A binder at this site had to cover a largely nonpolar helical surface, rich in methionine and leucine, while accommodating nearby charged side chains and glycine-rich loops. The target was a polyhydroxyalkanoic acid synthase from Rhodanobacteraceae, possibly a single domain of it, and the binder was a nanobody. All structures and binding effects described here were computed, not measured.

Target: MPTIDIHRPHGTTRADALETTQKIATRMSEKLGTKGHWQPGGLYTFTGPGAKGSITVGDSEIHVVVELGMMLTFMKGTIEDEIRRKLEEHFGR

Starting nanobody: ELQLVESGGGLVQAGGSLTVSCAASGRTSSIVFMAWSRQAPGKERELVAGIINYKIINYADTVKGRFTISRDNAKNTLYLQMNSLKPEDTAMYYCAAILEGRDDFDYELDYWGQGTQVTVSG

Predicted structure:
Amino acid sequence: MPTIDIHRPHGTTRADALETTQKIATRMSEKLGTKGHWQPGGLYTFTGPGAKGSITVGDSEIHVVVELGMMLTFMKGTIEDEIRRKLEEHFGR
Amino acid sequence: ELQLVESGGGLVQAGGSLTVSCAASGRTSSIVFMAWSRQAPGKERELVAGIINYKIINYADTVKGRFTISRDNAKNTLYLQMNSLKPEDTAMYYCAAILEGRDDFDYELDYWGQGTQVTVSG
């Protein structure tokens, strides 16, 4: 199962990163048709047609893991590029 | 429930162009992902173009620059414009879709059409 696995420093406080991650999670839900929930410990988990994954907001970094089913494997590079772009947009300088 | 019906296939000379269509009916508002797949005789089915929620598009390297996927929201119709066709593009072309709100992680797609034949001579 192909996996997108991104570690990125967030460069801000954990509280700010959690708020920003919610905005990113909303955009990912809109683009991928996924549904997700926050769990204790700064963990956002999501599932949807052909994809599932998590976003973990740590003290200094964001960890994004997306597992893709066979159909969305075709879209992996495009989806990964979009995720990296959103992280840069919201957490970049 | 969701039905997908392809049309527009036919015989075309190499270098020519053809547009195939996929009409969707039923639960069309739940569609998250649509794609065109093709299967040539004796070969595995392969995806050639895909579109997520009208926004994220990808193509197989073998068709990039020659094929254009698009979707008409008002008509619930998916299109594949194929230009500069080659004999190796000869295949049965299938429309496929994944719907919102289903955990389909272990499946390729939930819904498939019956296909339309494209034959490229030359």

Residues are numbered sequentially along each chain, not by an antibody scheme. Each trial edited the template, meaning the best nanobody so far, in its binding loops, CDR1 to CDR3.

Trial 1 made N58H in CDR2, where asparagine hydrogen-bonded to the backbone of target Phe74 and lay against target Met75. Predicted binding hardly changed, and the template stayed. Histidine kept both interactions and added a hydrogen bond to target Thr78, perhaps offset by contacts lost elsewhere.

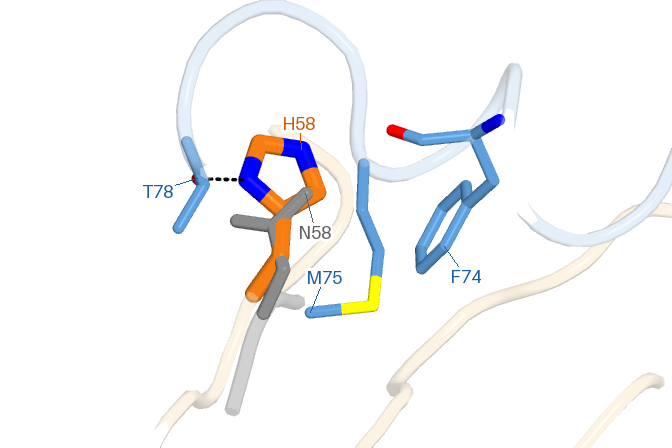
N58H beside target Phe74, Met75 and Thr78, with the old side chain gray, the new one orange and target residues blue. The close-ups each come from a single predicted structure, whose polar contacts are dashed; some don't hold up in repeat predictions, and the text doesn't count them.

Trial 2, D103S, replaced a CDR3 aspartate that grazed target Gly48. The prediction was essentially unchanged, so the edit was dropped. Serine found no steady partner, suggesting that this side chain contributed little.

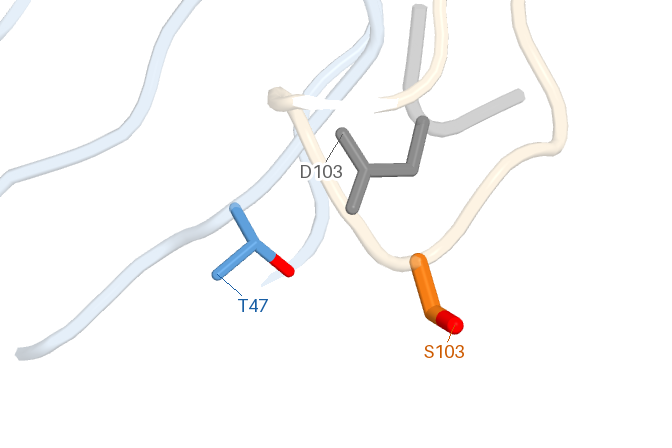
D103S near target Thr47, with the old binder laid onto the new pose.

Trial 3, F33W, enlarged the CDR1 ring resting on target Met71, Leu72 and Met75. This was predicted to impair binding. No reliable bound pose emerged, possibly because tryptophan was too bulky for that patch.

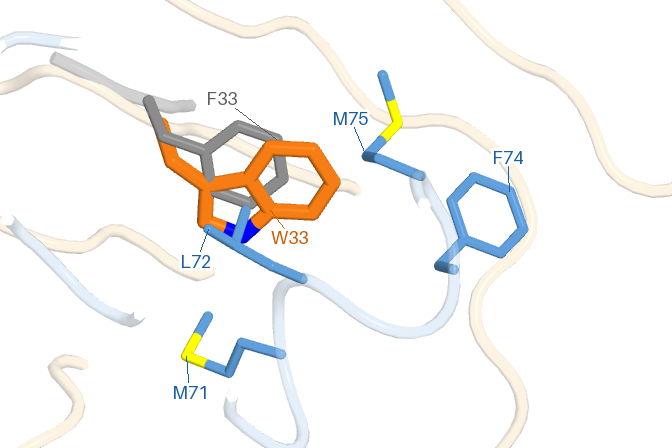
F33W with target Met71, Leu72, Phe74 and Met75.

In trial 4, V32T gave a hydroxyl to the CDR1 position touching target Leu32 and Gly33. Predicted binding held level, and valine stayed. Threonine leaned on target Pro49 instead, apparently an even trade between similarly shaped side chains.

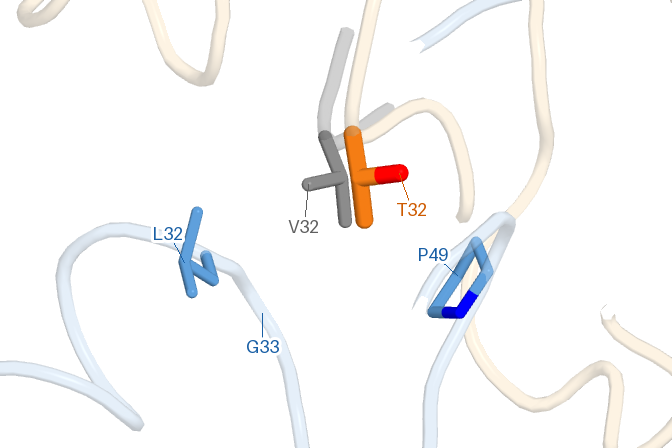
V32T with target Leu32, Gly33 and Pro49.

Trial 5, K55E+D110V, changed a CDR2 lysine and a CDR3 aspartate, neither in steady contact with the target. The pair was predicted to improve binding and entered the template. Glu55 formed a salt bridge with target Lys31, while Val110 met target Met71, which binder Leu109 no longer touched. Matching charges and pairing nonpolar surfaces were both plausible gains, but neither edit was tested alone.

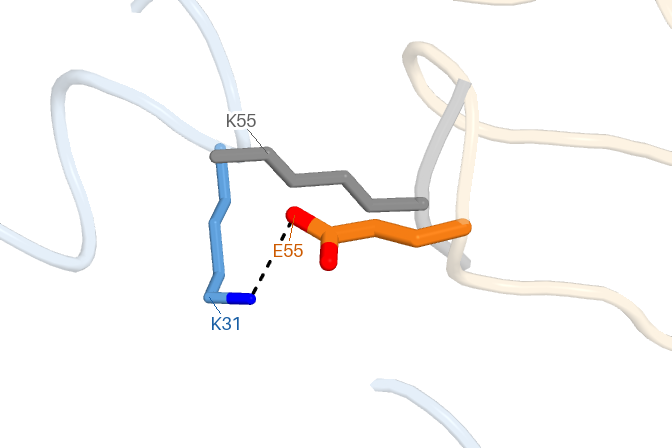
K55E beside target Lys31.

Trial 6, F105P, removed a CDR3 ring then lying against target Thr47, Ala51 and Lys52. It made little difference to predicted binding and was not kept. Proline only brushed target Gly48, and binder Asp103 lost a backbone hydrogen bond to target Thr47. The contacts did not explain this tolerance.

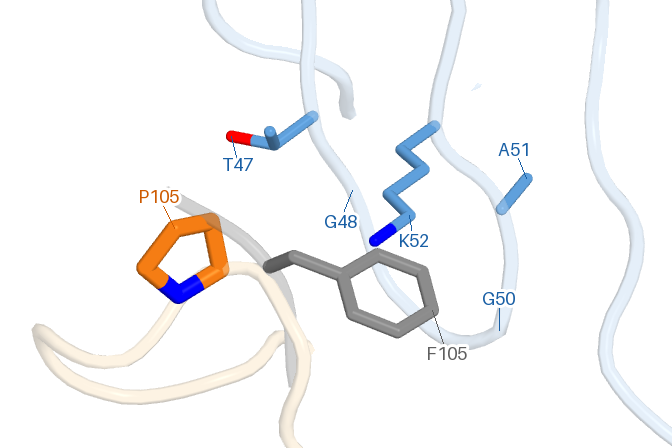
F105P with target Thr47, Gly48, Gly50, Ala51 and Lys52.

Trial 7, N58S, shortened the residue that bonded to the target's Phe74 backbone and touched its Phe74, Met75 and Thr78. The edit was predicted to impair binding. Serine still met the first two but lost the hydrogen bond. Since the tolerated histidine had preserved that bond, its loss was a likely cause.

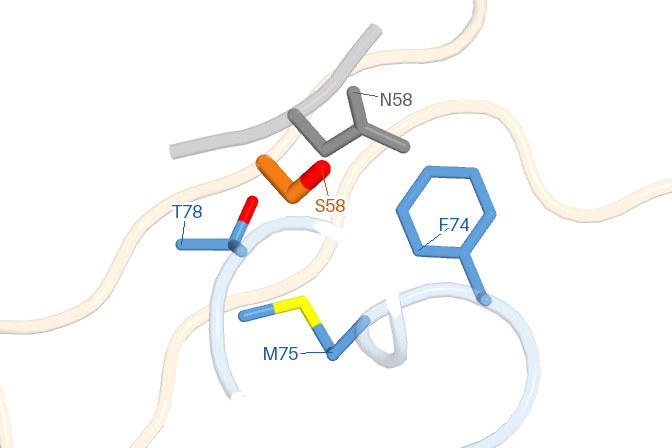
N58S with target Phe74, Met75 and Thr78.

Trial 8 combined Y59W+G101Y, at a CDR2 tyrosine skimming target Phe74 and a CDR3 glycine skimming target Pro49. Together they were predicted to impair binding severely. The nanobody could not be placed with confidence. Added bulk or lost glycine flexibility might have been responsible, but the edits could not be separated.

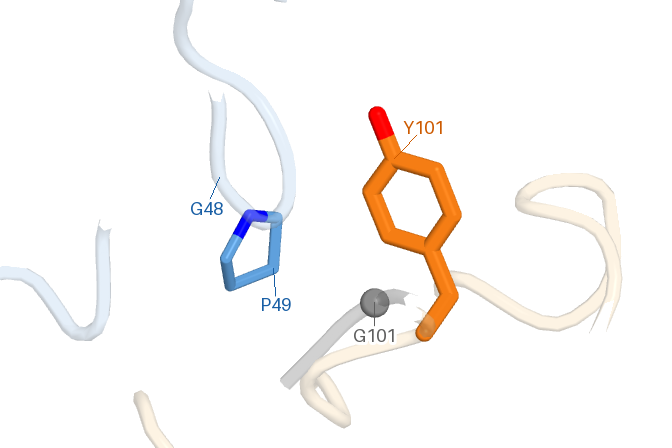
G101Y near target Gly48 and Pro49, with the variant laid onto the earlier design's pose.

In trial 9, L99A trimmed a CDR3 leucine that scarcely reached target Pro49. This was predicted to improve binding and was carried forward. Alanine stayed just as peripheral, but neighboring binder Glu100 now touched target Gly33. The smaller side chain may have let the loop settle more favorably.

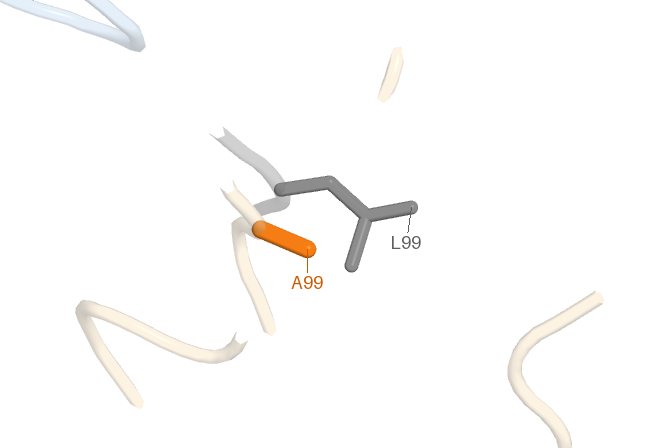
L99A, with no target residue close enough to draw.

Trial 10, F105N+V110F, altered two CDR3 residues: Phe105, now spread over target Gly50 to Lys52 and Glu67 to Gly69, and Val110, on target Met71. The combination was predicted to impair binding. Asn105 had no lasting contact, while Phe110 remained on the methionine. Either the lost ring or the added bulk could have been costly.

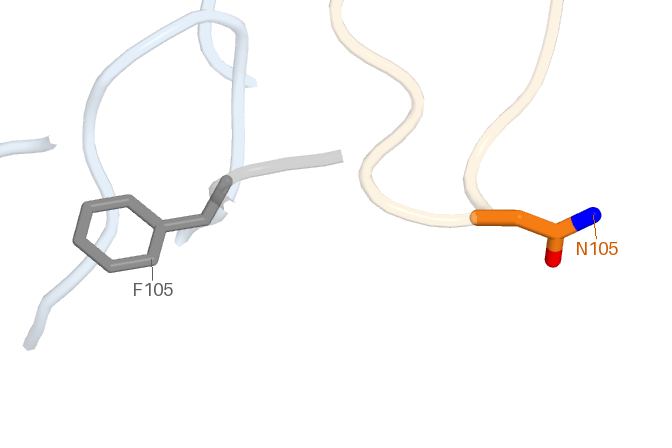
F105N, with the old binder laid onto the new pose and no target residue close enough to draw.

Trial 11, V110Y, changed only the valine on target Met71. It too was predicted to impair binding, although tyrosine kept that contact and binder Ala96 and Ile98 gained others. The contacts gave no clear explanation, but an aromatic ring may have fitted less comfortably than compact valine.

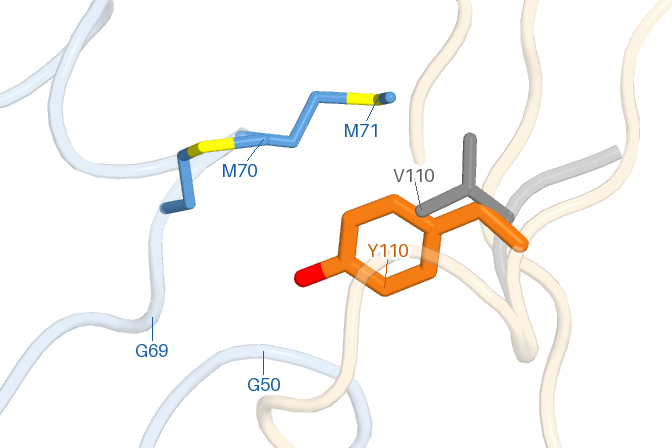
V110Y with target Gly50, Gly69, Met70 and Met71.

Trial 12, F33N, put a small polar amide in place of the ring on target Met71, Leu72 and Met75. Predicted binding was sharply impaired, and no dependable pose remained. Asparagine was probably both too small and too polar to cover these greasy side chains.

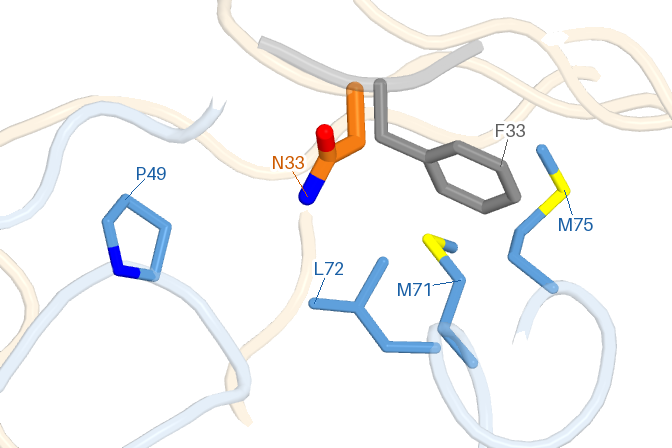
F33N with target Pro49, Met71, Leu72 and Met75.

In trial 13, G50A added a methyl group to the binder's CDR2 glycine, which lightly touched target Phe74 and Met75. The addition was predicted to impair binding. Alanine pressed on target Phe74, and binder Glu100 shifted from target Gly33 to Pro49, hinting that even a methyl disturbed the fit.

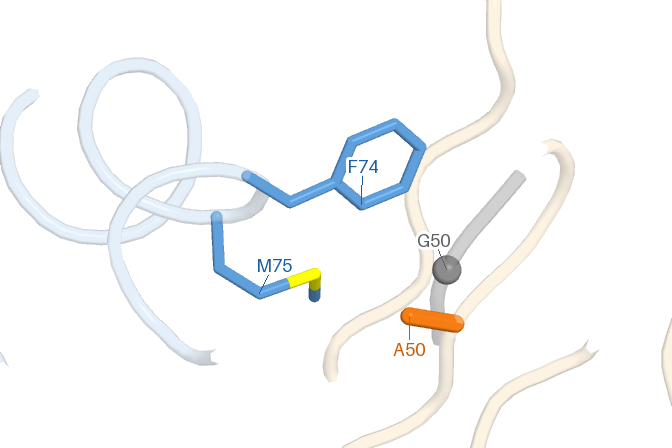
Binder edit G50A beside target Phe74 and Met75.

Trial 14, F33V+F105L, replaced two rings, the first on target Met71, Leu72 and Met75, the second across target Gly50 to Lys52 and Glu67 to Gly69. These edits were predicted to impair binding. Val33 no longer reached target Met75, and Leu105 held no steady contact. The earlier tolerance of proline at 105 cast suspicion on Val33, though that test had used a different template.

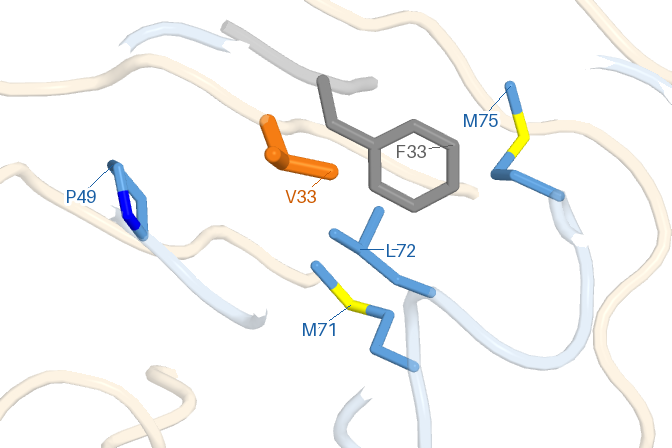
F33V with target Pro49, Met71, Leu72 and Met75.

Trial 15, G50F, placed a ring on the binder glycine bordering target Phe74 and Met75. This was predicted to impair binding greatly, and no credible pose was found. Taken with alanine, it suggested a tight space where the penalty grew with side-chain size.

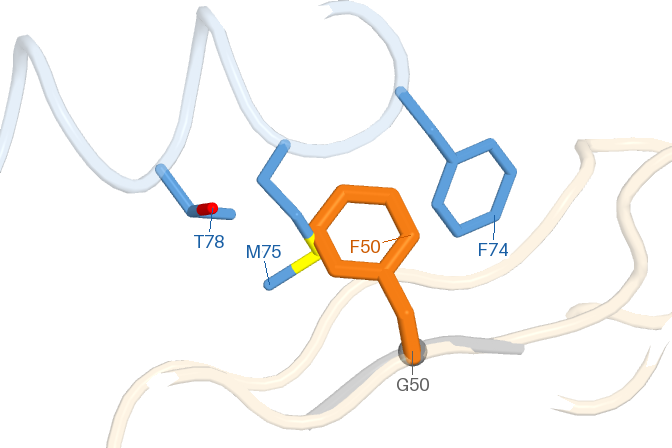
Binder edit G50F near target Phe74, Met75 and Thr78, with the variant laid onto the earlier design's pose.

Trial 16, Y107E, replaced a CDR3 tyrosine that had no regular target partner. Binding was predicted to stay about the same, and tyrosine remained. Glutamate merely grazed target Pro49, consistent with a peripheral position.

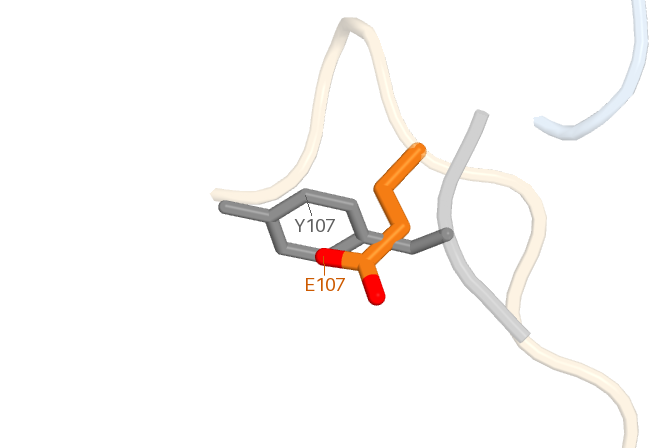
Y107E, with no target residue close enough to draw.

In trial 17, Y59T shrank the CDR2 tyrosine at the edge of target Phe74. The predicted effect was neutral, leaving the template unchanged. Threonine's contact was equally faint, although binder Ala60 now met the same phenylalanine. The tyrosine ring therefore seemed dispensable.

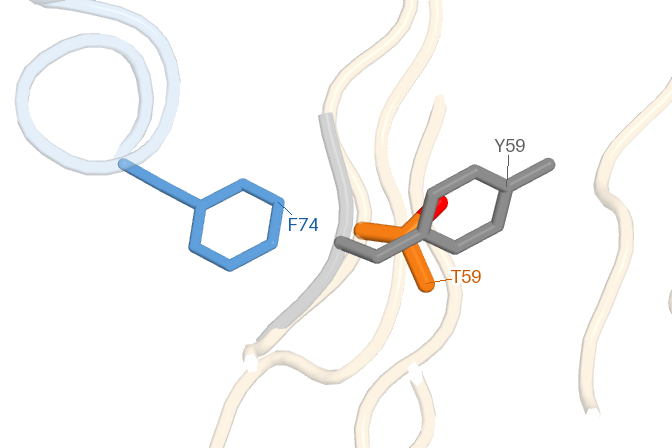
Y59T beside target Phe74.

Trial 18, I56L, moved the branch point of a CDR2 side chain lying on target Thr78 and Glu82. The edit was predicted to improve binding and joined the template. Leucine touched the same two residues, so the contacts left the gain unexplained; a better shape match was one possibility.

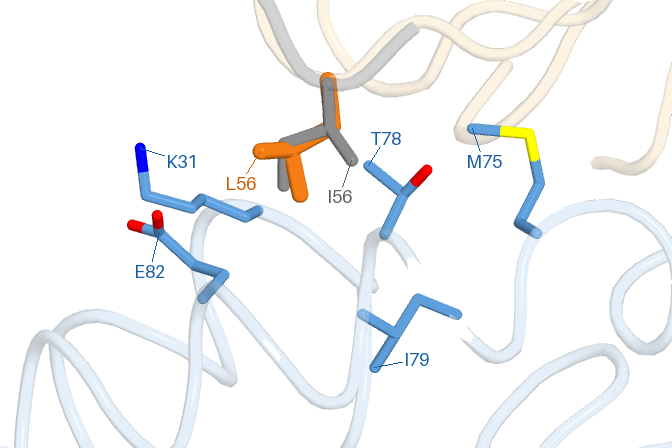
I56L with target Lys31, Met75, Thr78, Ile79 and Glu82.

The best design overall carried K55E+I56L+L99A+D110V. It was predicted to bind far better than the starting nanobody, with moderate confidence in the modelled interface.

Final nanobody: ELQLVESGGGLVQAGGSLTVSCAASGRTSSIVFMAWSRQAPGKERELVAGIINYELINYADTVKGRFTISRDNAKNTLYLQMNSLKPEDTAMYYCAAIAEGRDDFDYELVYWGQGTQVTVSG

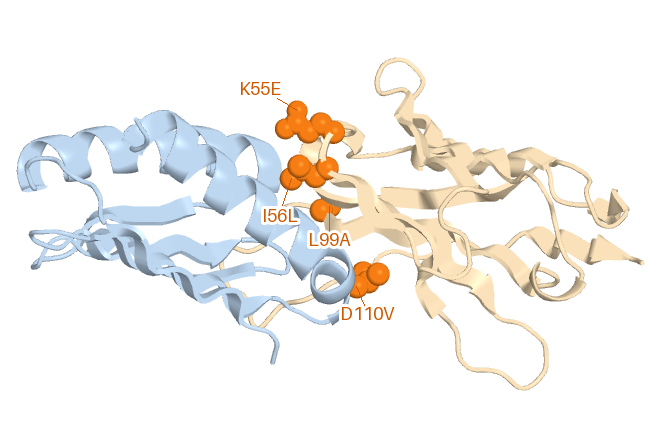
The final complex, with the target pale blue, the binder pale orange and side chains that differ from the start as orange spheres.

The predictions favored a closely fitted nonpolar cover for the target's Met71, Leu72, Phe74 and Met75. Binder Phe33 was central, faring better than tryptophan or asparagine, with binder Leu47, Ile52, Ile98, Val110 and Trp112 completing the cover. Around it, the favored binder had a side chain at 58 able to hydrogen-bond to the target's Phe74 backbone, leucine at 56 and a small alanine at 99. A glutamate at 55 facing target Lys31 was favored jointly with Val110, despite lying near the like charge of target Glu82. Binder Phe105 covered a broad neighboring patch, though its necessity remained unproven. The predictions argued against replacing the binder's Phe33, adding a side chain at its Gly50, shortening its Asn58 to serine or placing a large aromatic ring at its position 110.